A binder at this site on the GCN5-related N-acetyltransferase from Exiguobacterium had to satisfy two kinds of chemistry at once. The target's strands presented an aspartate, a histidine and backbone groups, all costly to remove from water without a hydrogen-bonding partner. Nearby loops and helices mixed nonpolar leucine, proline and phenylalanine surfaces with positively charged side chains.

The target sequence was: MELKRADQKIEAYQEGQAVGEITYSDTKGGKWIIDHTYVDPNHRNQQIGEQLVKAIVEWAREEQVKLLPLCPFAKKEFEQTPDYADVSA

The starting binder, a nanobody (VHH) of 126 residues, was: EVQLVESGGGLVQPGGSLRLSCAASGRTDSIYIMAWFRQAPGQEREFVAGIIVISGRTLYADSVRGRFTNSRDNSKNTLYLQMNSLRAEDTAVYYCAARDPGEGPSGREPEEYDYWGQGTLVTVSS

The predicted pose of the binder on its target:
């Protein structure tokens, strides 16, 4: 599986096929709002959603921004993962 | 309770355009996604387009990307679907749907949606 950063999103690909994405809105004040996490229903139970959240957390660390996970899936991941607290807005 | 009422369906020639509307009323303050689905005879309902309410981000099925535009008006009570470059395979009953927050990472399966309109028929025929 390959993760690609794009304009205000990270896309997940498997053998050239899009299998998921996580999207954010840049508030331009050092905070990104995660608004949606999508995983193709034929590729569930492969932890693609969790990997997308992890990837956007790593991206936020590099960019020195904070994340506000308003997407319900990402919110649950942040609640369950203490390691993400450093980028939690 | 949330009520959704679609309008704007009709008969149009291939290459033509239609604009669908979905008026939302009731307890709409918790809605996470509003979306359009469609169902052709003998087919399952399929996702067409959606809007993430908190951000205004639009989502599109690959089959309609570049041809359809999903939007909400300033009152936040009405969802629109502008359909351009219509094709015969776009013929279907179009449904407005809405969902509250859930735990899963998808917003494109009909089973995830809590509220549905009655549908409006779009026929694309020469």
């Amino acid at each position: 599986m390959e993760l690609k950063r794009a304009d205000q999103k990270i896309e997940a690909y498997q053998e050239g096929q899009a299998v998921g994405e996580i999207t954010y809105s840049d508030t331009k004040g050092g905070k990104w709002i995660i608004d949606h996490t999508y995983v193709d229903p034929n590729h569930r139970n492969q932890q693609i959603g969790e990997q997308l959240v992890k990837a956007i957390v790593e991206w936020a660390r590099e960019e020195q921004v904070k994340l506000l996970p308003l997407c319900p899936f990402a919110k649950k991941e942040f609640e369950q993962t203490p390691d993400y607290a450093d980028v939690s807005a | 309770e949330v009520q959704l009422v679609e309008s704007g369906g009709g008969l149009v020639q291939p290459g033509g355009s239609l604009r669908l509307s979905c008026a939302a009323s009731g307890r709409t303050d918790s809605i996470y996604i509003m979306a359009w689905f469609r169902q052709a005879p003998g087919q399952e309902r399929e996702f067409v387009a959606g809007i993430i309410v908190i951000s205004g981000r639009t989502l599109y099925a690959d089959s309609v990307r570049g041809r359809f535009t999903n939007s909400r008006d300033n009152s936040k009570n009405t969802l629109y679907l502008q359909m351009n470059s219509l094709r015969a395979e776009d013929t279907a009953v179009y449904y407005c749907a809405a969902r509250d927050p859930g735990e899963g990472p998808s917003g494109r399966e009909p089973e995830e949606y809590d509220y549905w309109g009655q549908g409006t028929l779009v026929t694309v025929s020469s």

All structures and outcomes described here came from computational prediction, and none was measured in an experiment. Residues are numbered sequentially along each chain, without an antibody numbering scheme. Each round altered the working design, meaning the best design up to that point, within its binding loops CDR1, CDR2 and CDR3.

## Round 1: E112S

With E112S, the nanobody was predicted to bind about as tightly as before. Glu112 in CDR3 had formed a salt bridge with the target's Arg44, whereas serine made no lasting contact. Meanwhile, the backbone of binder Ser106 gained hydrogen bonds to the target's Arg44 and Val39 backbone. Either these compensated or the salt bridge had been worth little. The change was not kept.

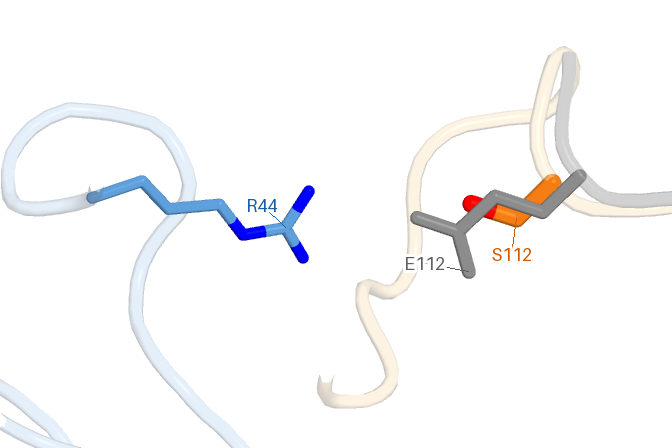
E112S is shown beside target Arg44, with the old side chain in gray, the new one in orange and the target in blue. In every panel, a dashed line is a polar contact in that particular model; the text counts only contacts that most of the models share.

## Round 2: S55R

The S55R variant was predicted to bind far more weakly. Ser55 in CDR2 had rested against the target's Asp35 and hydrogen-bonded to it, and with arginine there the nanobody could not be placed reliably. Although arginine offers an aspartate the opposite charge, it was probably too long for a spot that a small hydroxyl already reached. Ser55 stayed.

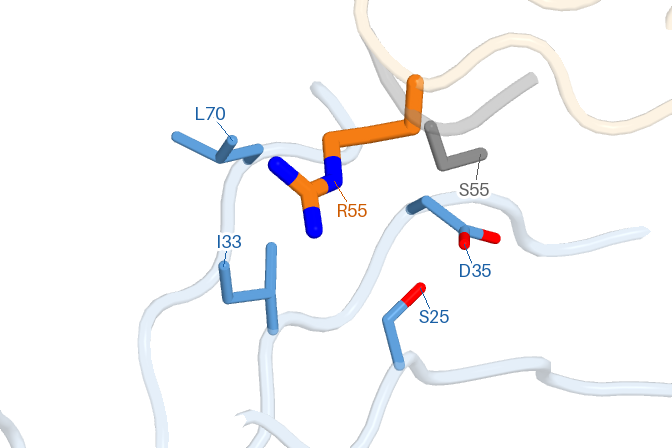
S55R is shown with target Ser25, Ile33, Asp35 and Leu70.

## Round 3: Y32I+S106K

Y32I+S106K was predicted to bind much more weakly and was discarded. Tyr32 in CDR1 had hydrogen-bonded to the target's His36 and Asp35 backbone while lying against Pro72, and Ser106 in CDR3 had hydrogen-bonded to target Arg44. No trustworthy model of the new complex emerged. Isoleucine lacks tyrosine's hydroxyl, and lysine may have been repelled by the arginine, so either change could have been responsible.

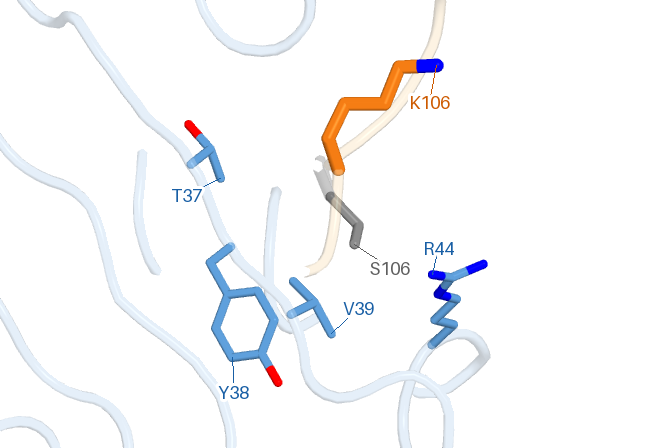
S106K is shown with target Thr37, Tyr38, Val39 and Arg44.

## Round 4: Y32P+R57K

After Y32P+R57K, the nanobody was predicted to bind far more weakly, and its position on the target became uncertain. Arg57 in CDR2 had formed a salt bridge with target Asp35 and hydrogen bonds to Thr23 and the Tyr24 backbone. Lysine keeps the charge but lacks the broad guanidinium group that can serve several partners at once. Proline also removed the ring and hydroxyl of binder Tyr32, so the two effects could not be separated. Neither change was kept.

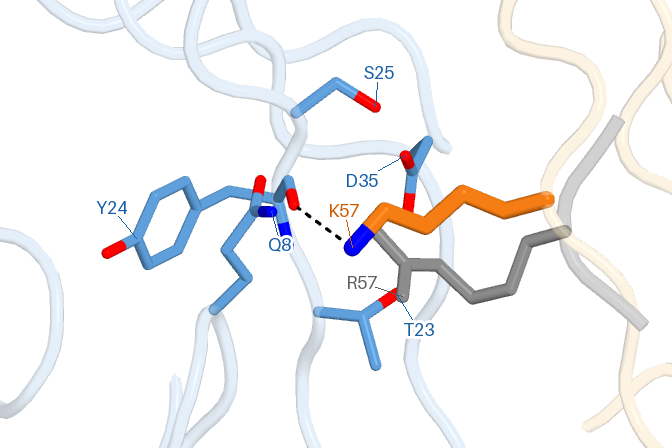
R57K is shown among target Thr23, Tyr24, Ser25 and Asp35.

## Round 5: S106V

S106V gave a design predicted to bind more weakly. The serine's hydrogen bond to target Arg44 gave way to packing against His36 and a backbone-to-backbone hydrogen bond with Thr37, while binder Ile52 lost contact with target Asp35. The new contacts did not make a better design, perhaps because this polar stretch suited a small hydroxyl more than a branched hydrocarbon. Serine was retained.

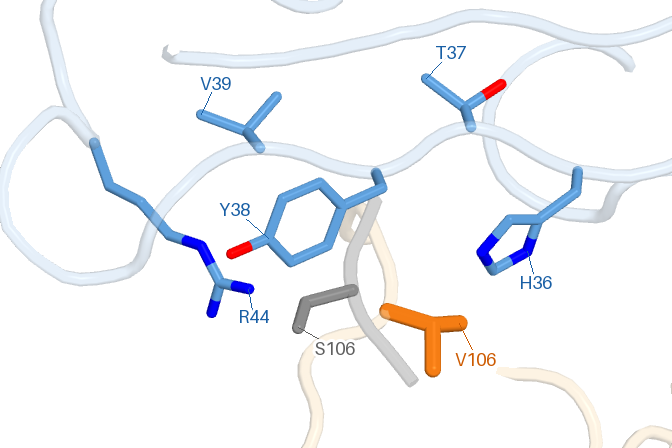
S106V is shown alongside target His36, Thr37, Tyr38, Val39 and Arg44.

## Round 6: P105S

The nanobody carrying P105S was predicted to bind much more weakly. Pro105 in CDR3 had nestled against the target's Thr37, Val39 and Phe73, and the serine variant had no dependable binding arrangement. Proline probably supplied both a nonpolar surface for this patch and a restraint on the loop's shape, neither of which serine offers. Pro105 remained.

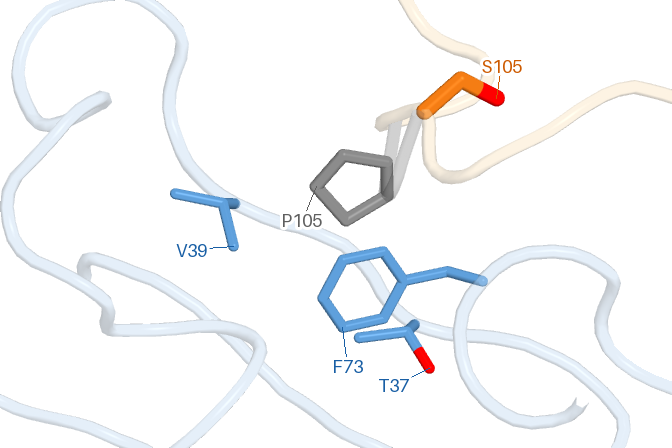
The P105S variant is laid onto the earlier design's pose, with target Thr37, Val39 and Phe73.

## Round 7: G102D

G102D left predicted binding essentially unchanged. Glycine at this CDR3 position had only grazed the target's Pro72 and Phe73, and aspartate did the same. The position seemed to tolerate a charge because it took so little part in the interface. The working design kept glycine.

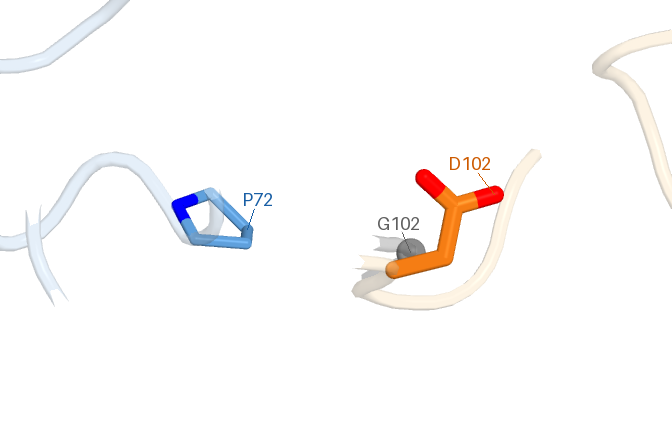
G102D is shown near target Pro72.

## Round 8: I54T

With I54T, the design was predicted to bind more weakly. Ile54 in CDR2 had leaned on the target's Asp35 and Leu70, but threonine held no consistent contact, and binder Ile52 also slipped away from Asp35. Being smaller and more polar, threonine was probably a poorer partner for the nonpolar leucine. The change was dropped.

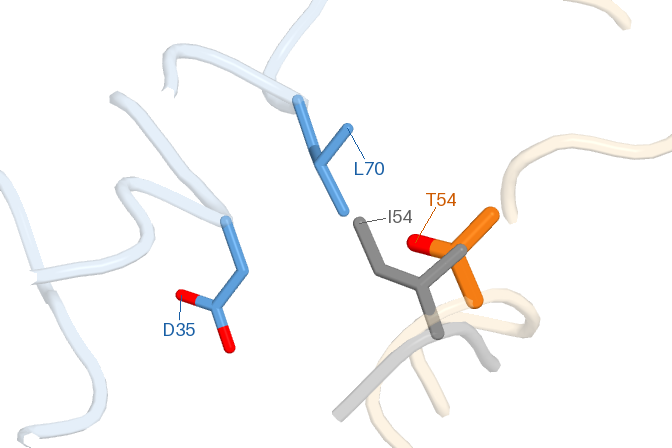
I54T is shown with target Asp35 and Leu70.

## Round 9: I33Y+E112Y

The pair I33Y+E112Y was predicted to bind more weakly. Binder Ile33 in CDR1 had scarcely reached target His36, whereas tyrosine pressed against it. In CDR3, Tyr112 replaced the salt bridge to target Arg44 with a hydrogen bond and packing. Binder Tyr32 also gained contact with target Cys71, and binder Ser106 hydrogen-bonded to His36 and the Thr37 backbone.

Against this, the binder's Ile54, Leu59 and Arg108 lost contact with the target's Asp35, His36 and Tyr38, respectively. The added bulk may have shifted the loops, though neither tyrosine could be singled out. Both were set aside.

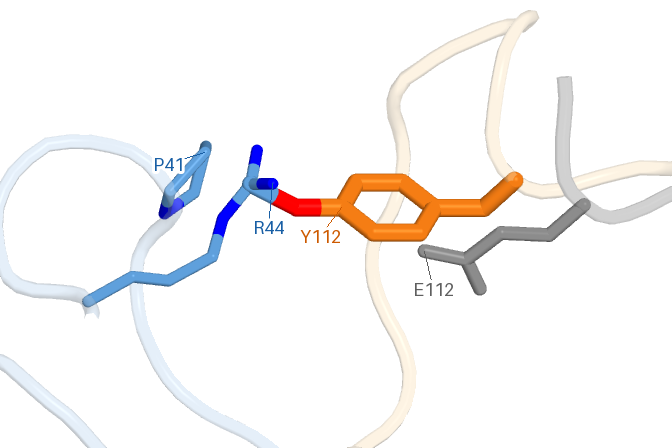
E112Y is shown with target Pro41 and Arg44.

## Round 10: S55D+L59Q

S55D+L59Q was predicted to bind far more weakly, with no well-defined complex. In CDR2, Ser55 had hydrogen-bonded to target Asp35 and Leu59 had lain against His36. Placing one carboxylate beside another plausibly caused repulsion, but exchanging leucine for polar glutamine could also have contributed. The working design stayed as it was.

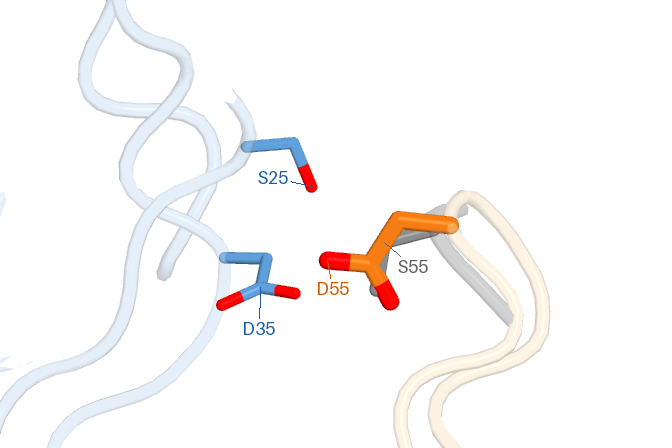
S55D is shown with target Ser25 and Asp35, with the variant laid onto the earlier design's pose.

## Round 11: I52H+R57H

Introducing I52H+R57H produced a nanobody predicted to bind much more weakly. Ile52 in CDR2 had covered the target's Asp35 and His36, next to the polar network of binder Arg57. The variant's contacts were too uncertain to read. Histidine is more polar than isoleucine, and it is shorter than arginine and usually neutral, so it may have failed in either role. Neither change was carried forward.

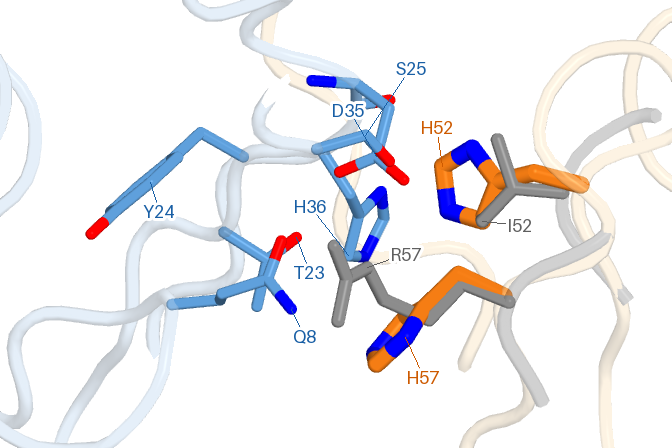
I52H+R57H is laid onto the earlier design's pose, with target Thr23, Tyr24, Asp35 and His36.

## Round 12: S55T+R57Y

The S55T+R57Y design was predicted to bind far more weakly and was rejected. Both original CDR2 residues had engaged target Asp35, and the variant found no convincing position. Threonine kept a hydroxyl but added a methyl group that may have crowded the site, while tyrosine could not form a salt bridge. Whether threonine alone would have been tolerated remained unknown.

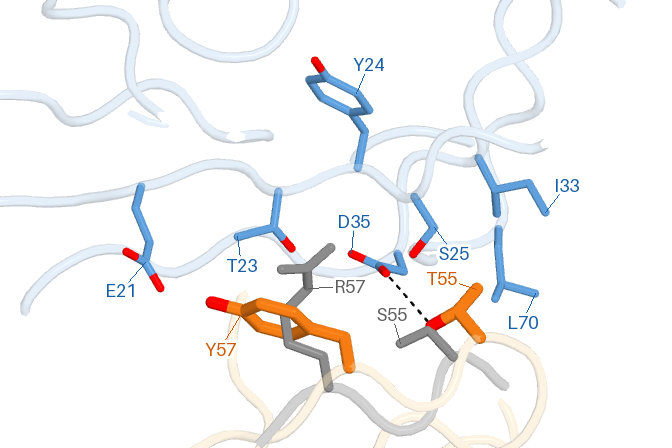
S55T+R57Y is shown among target Thr23, Tyr24, Ser25, Asp35 and Leu70.

## Round 13: I52N+R108I

With I52N+R108I, the nanobody was predicted to bind much more weakly. Ile52 in CDR2 had contacted target Asp35 and His36, and Arg108 in CDR3 had lain against target Tyr38. No reliable structure showed what replaced these contacts. As in round 11, a polar residue at binder position 52 was a plausible cause, but it again came with a second change. Both were discarded.

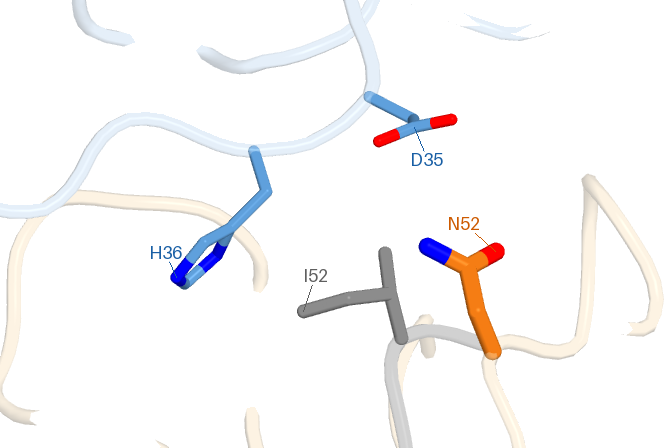
I52N is shown with target Asp35 and His36.

## Round 14: I54P+G107N

I54P+G107N was predicted to bind far more tightly and became the working design. In CDR2, Pro54 gave up isoleucine's contact with target Asp35 but preserved the one with Leu70, which threonine had lost. In CDR3, Gly107 had only brushed target His36, whereas Asn107 settled against Pro41. Its binder neighbor Ser106 now touched and hydrogen-bonded to target His36 and paired its backbone with that of Val39.

Binder Ile52 lost its contact with target Asp35, and binder Glu112 lost its salt bridge to Arg44, suggesting that neither interaction was essential. Replacing a flexible glycine may have steadied CDR3 along the target strand, although this round alone could not divide the credit between the changes.

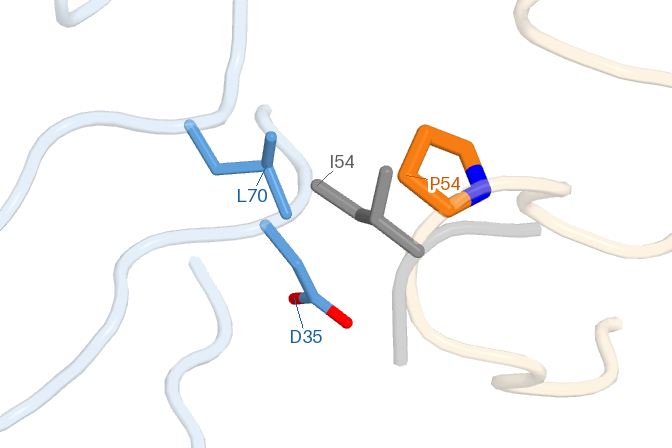
I54P is shown with target Asp35 and Leu70.

## Round 15: Y32F+S55G

Compared with the new working design, Y32F+S55G was predicted to bind far more weakly. Binder Tyr32 had hydrogen-bonded to the backbone of target Asp35 and rested on Pro72, while binder Ser55 had also hydrogen-bonded to Asp35. The variant could not be positioned with any certainty. Each change removed a hydroxyl, which pointed to the value of those bonds, though glycine might also have loosened CDR2. Neither was kept.

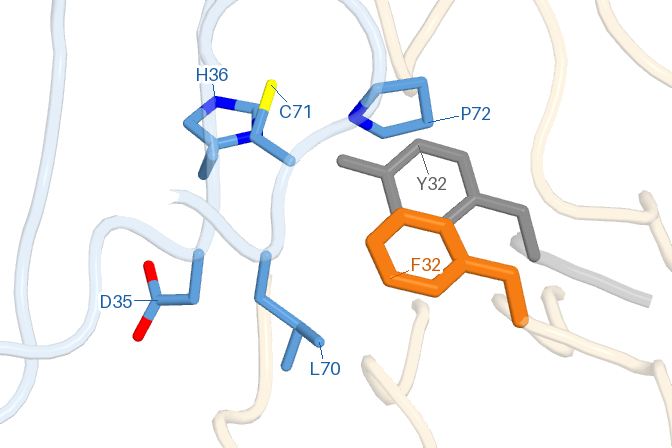
Y32F is shown with target Asp35, His36, Leu70, Cys71 and Pro72.

## Round 16: R108L

The R108L variant was predicted to bind more tightly, and the change joined the working design. Arginine and leucine at this CDR3 position both lay against target Tyr38, so the contacts alone did not explain the gain. Leucine may have covered the aromatic ring without the cost of drawing a charged group partly out of water. This made position 52 the likelier source of trouble in round 13, although isoleucine and leucine differ in shape.

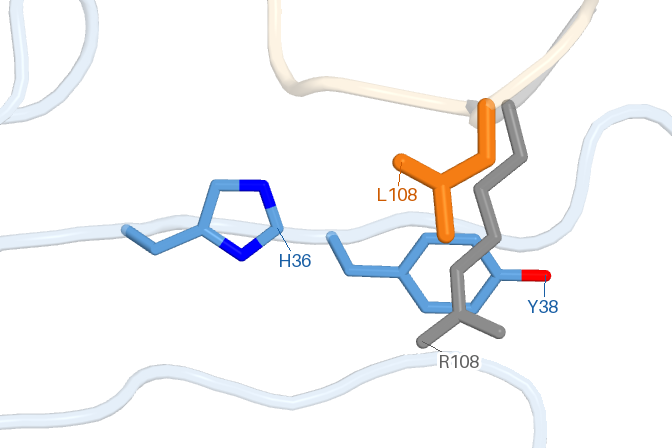
R108L is shown with target His36 and Tyr38.

## Round 17: N107G

N107G, which restored the original glycine, gave a design predicted to bind far more weakly. Contact with target Pro41 disappeared, leaving only a glancing approach to His36. Binder Ser106 also lost its packing and hydrogen bond with His36 and its backbone pairing with target Val39. These were the same interactions gained in round 14, so this single change supported the idea that asparagine organized the neighboring loop. Asn107 stayed, and the separate contribution of Pro54 remained untested.

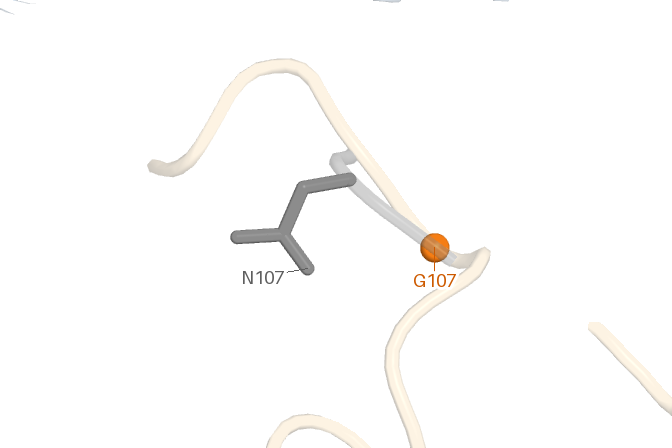
N107G is shown with the old binder laid onto the new pose and no target residue near enough to be drawn.

## What the predictions favored

The best design overall was I54P+G107N+R108L, reached in round 16. It had a confidently modelled interface and was predicted to bind far more tightly than the starting nanobody.

Its sequence was: EVQLVESGGGLVQPGGSLRLSCAASGRTDSIYIMAWFRQAPGQEREFVAGIIVPSGRTLYADSVRGRFTNSRDNSKNTLYLQMNSLRAEDTAVYYCAARDPGEGPSNLEPEEYDYWGQGTLVTVSS

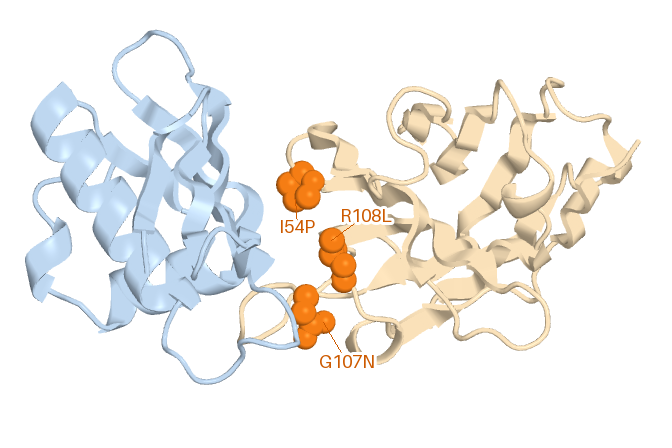
The whole final complex is shown with the target in pale blue, the binder in pale orange and the side chains of I54P+G107N+R108L as orange spheres.

Around the target's Asp35, the predictions favored closely fitted polar partners on the binder: Tyr32 bonding to the backbone, a small hydroxyl at position 55, and Arg57 supplying a salt bridge while reaching target Thr23 and Tyr24. Nonpolar binder residues flanked them, with Ile52 against target His36 and Pro54 against Leu70. The evidence for positions 32, 52 and 57 came only from paired changes and was therefore less certain.

In CDR3, they favored Pro105 against the target's Thr37, Val39 and Phe73, Ser106 bonding to His36 and the strand backbone, Asn107 against Pro41, and nonpolar Leu108 on Tyr38. Binder Pro101, Glu103 and Glu109 kept their contacts with target Pro72, Lys76 and Pro41, respectively, but were never varied. Aspartate at binder position 102 and serine at 112 made little difference.

The predictions argued against arginine at binder position 55, small polar replacements at 54 or 105, valine at 106 and glycine at 107. Overall, they favored preserving the polar network around target Asp35 while fitting CDR3 closely along the adjoining stretch of strand.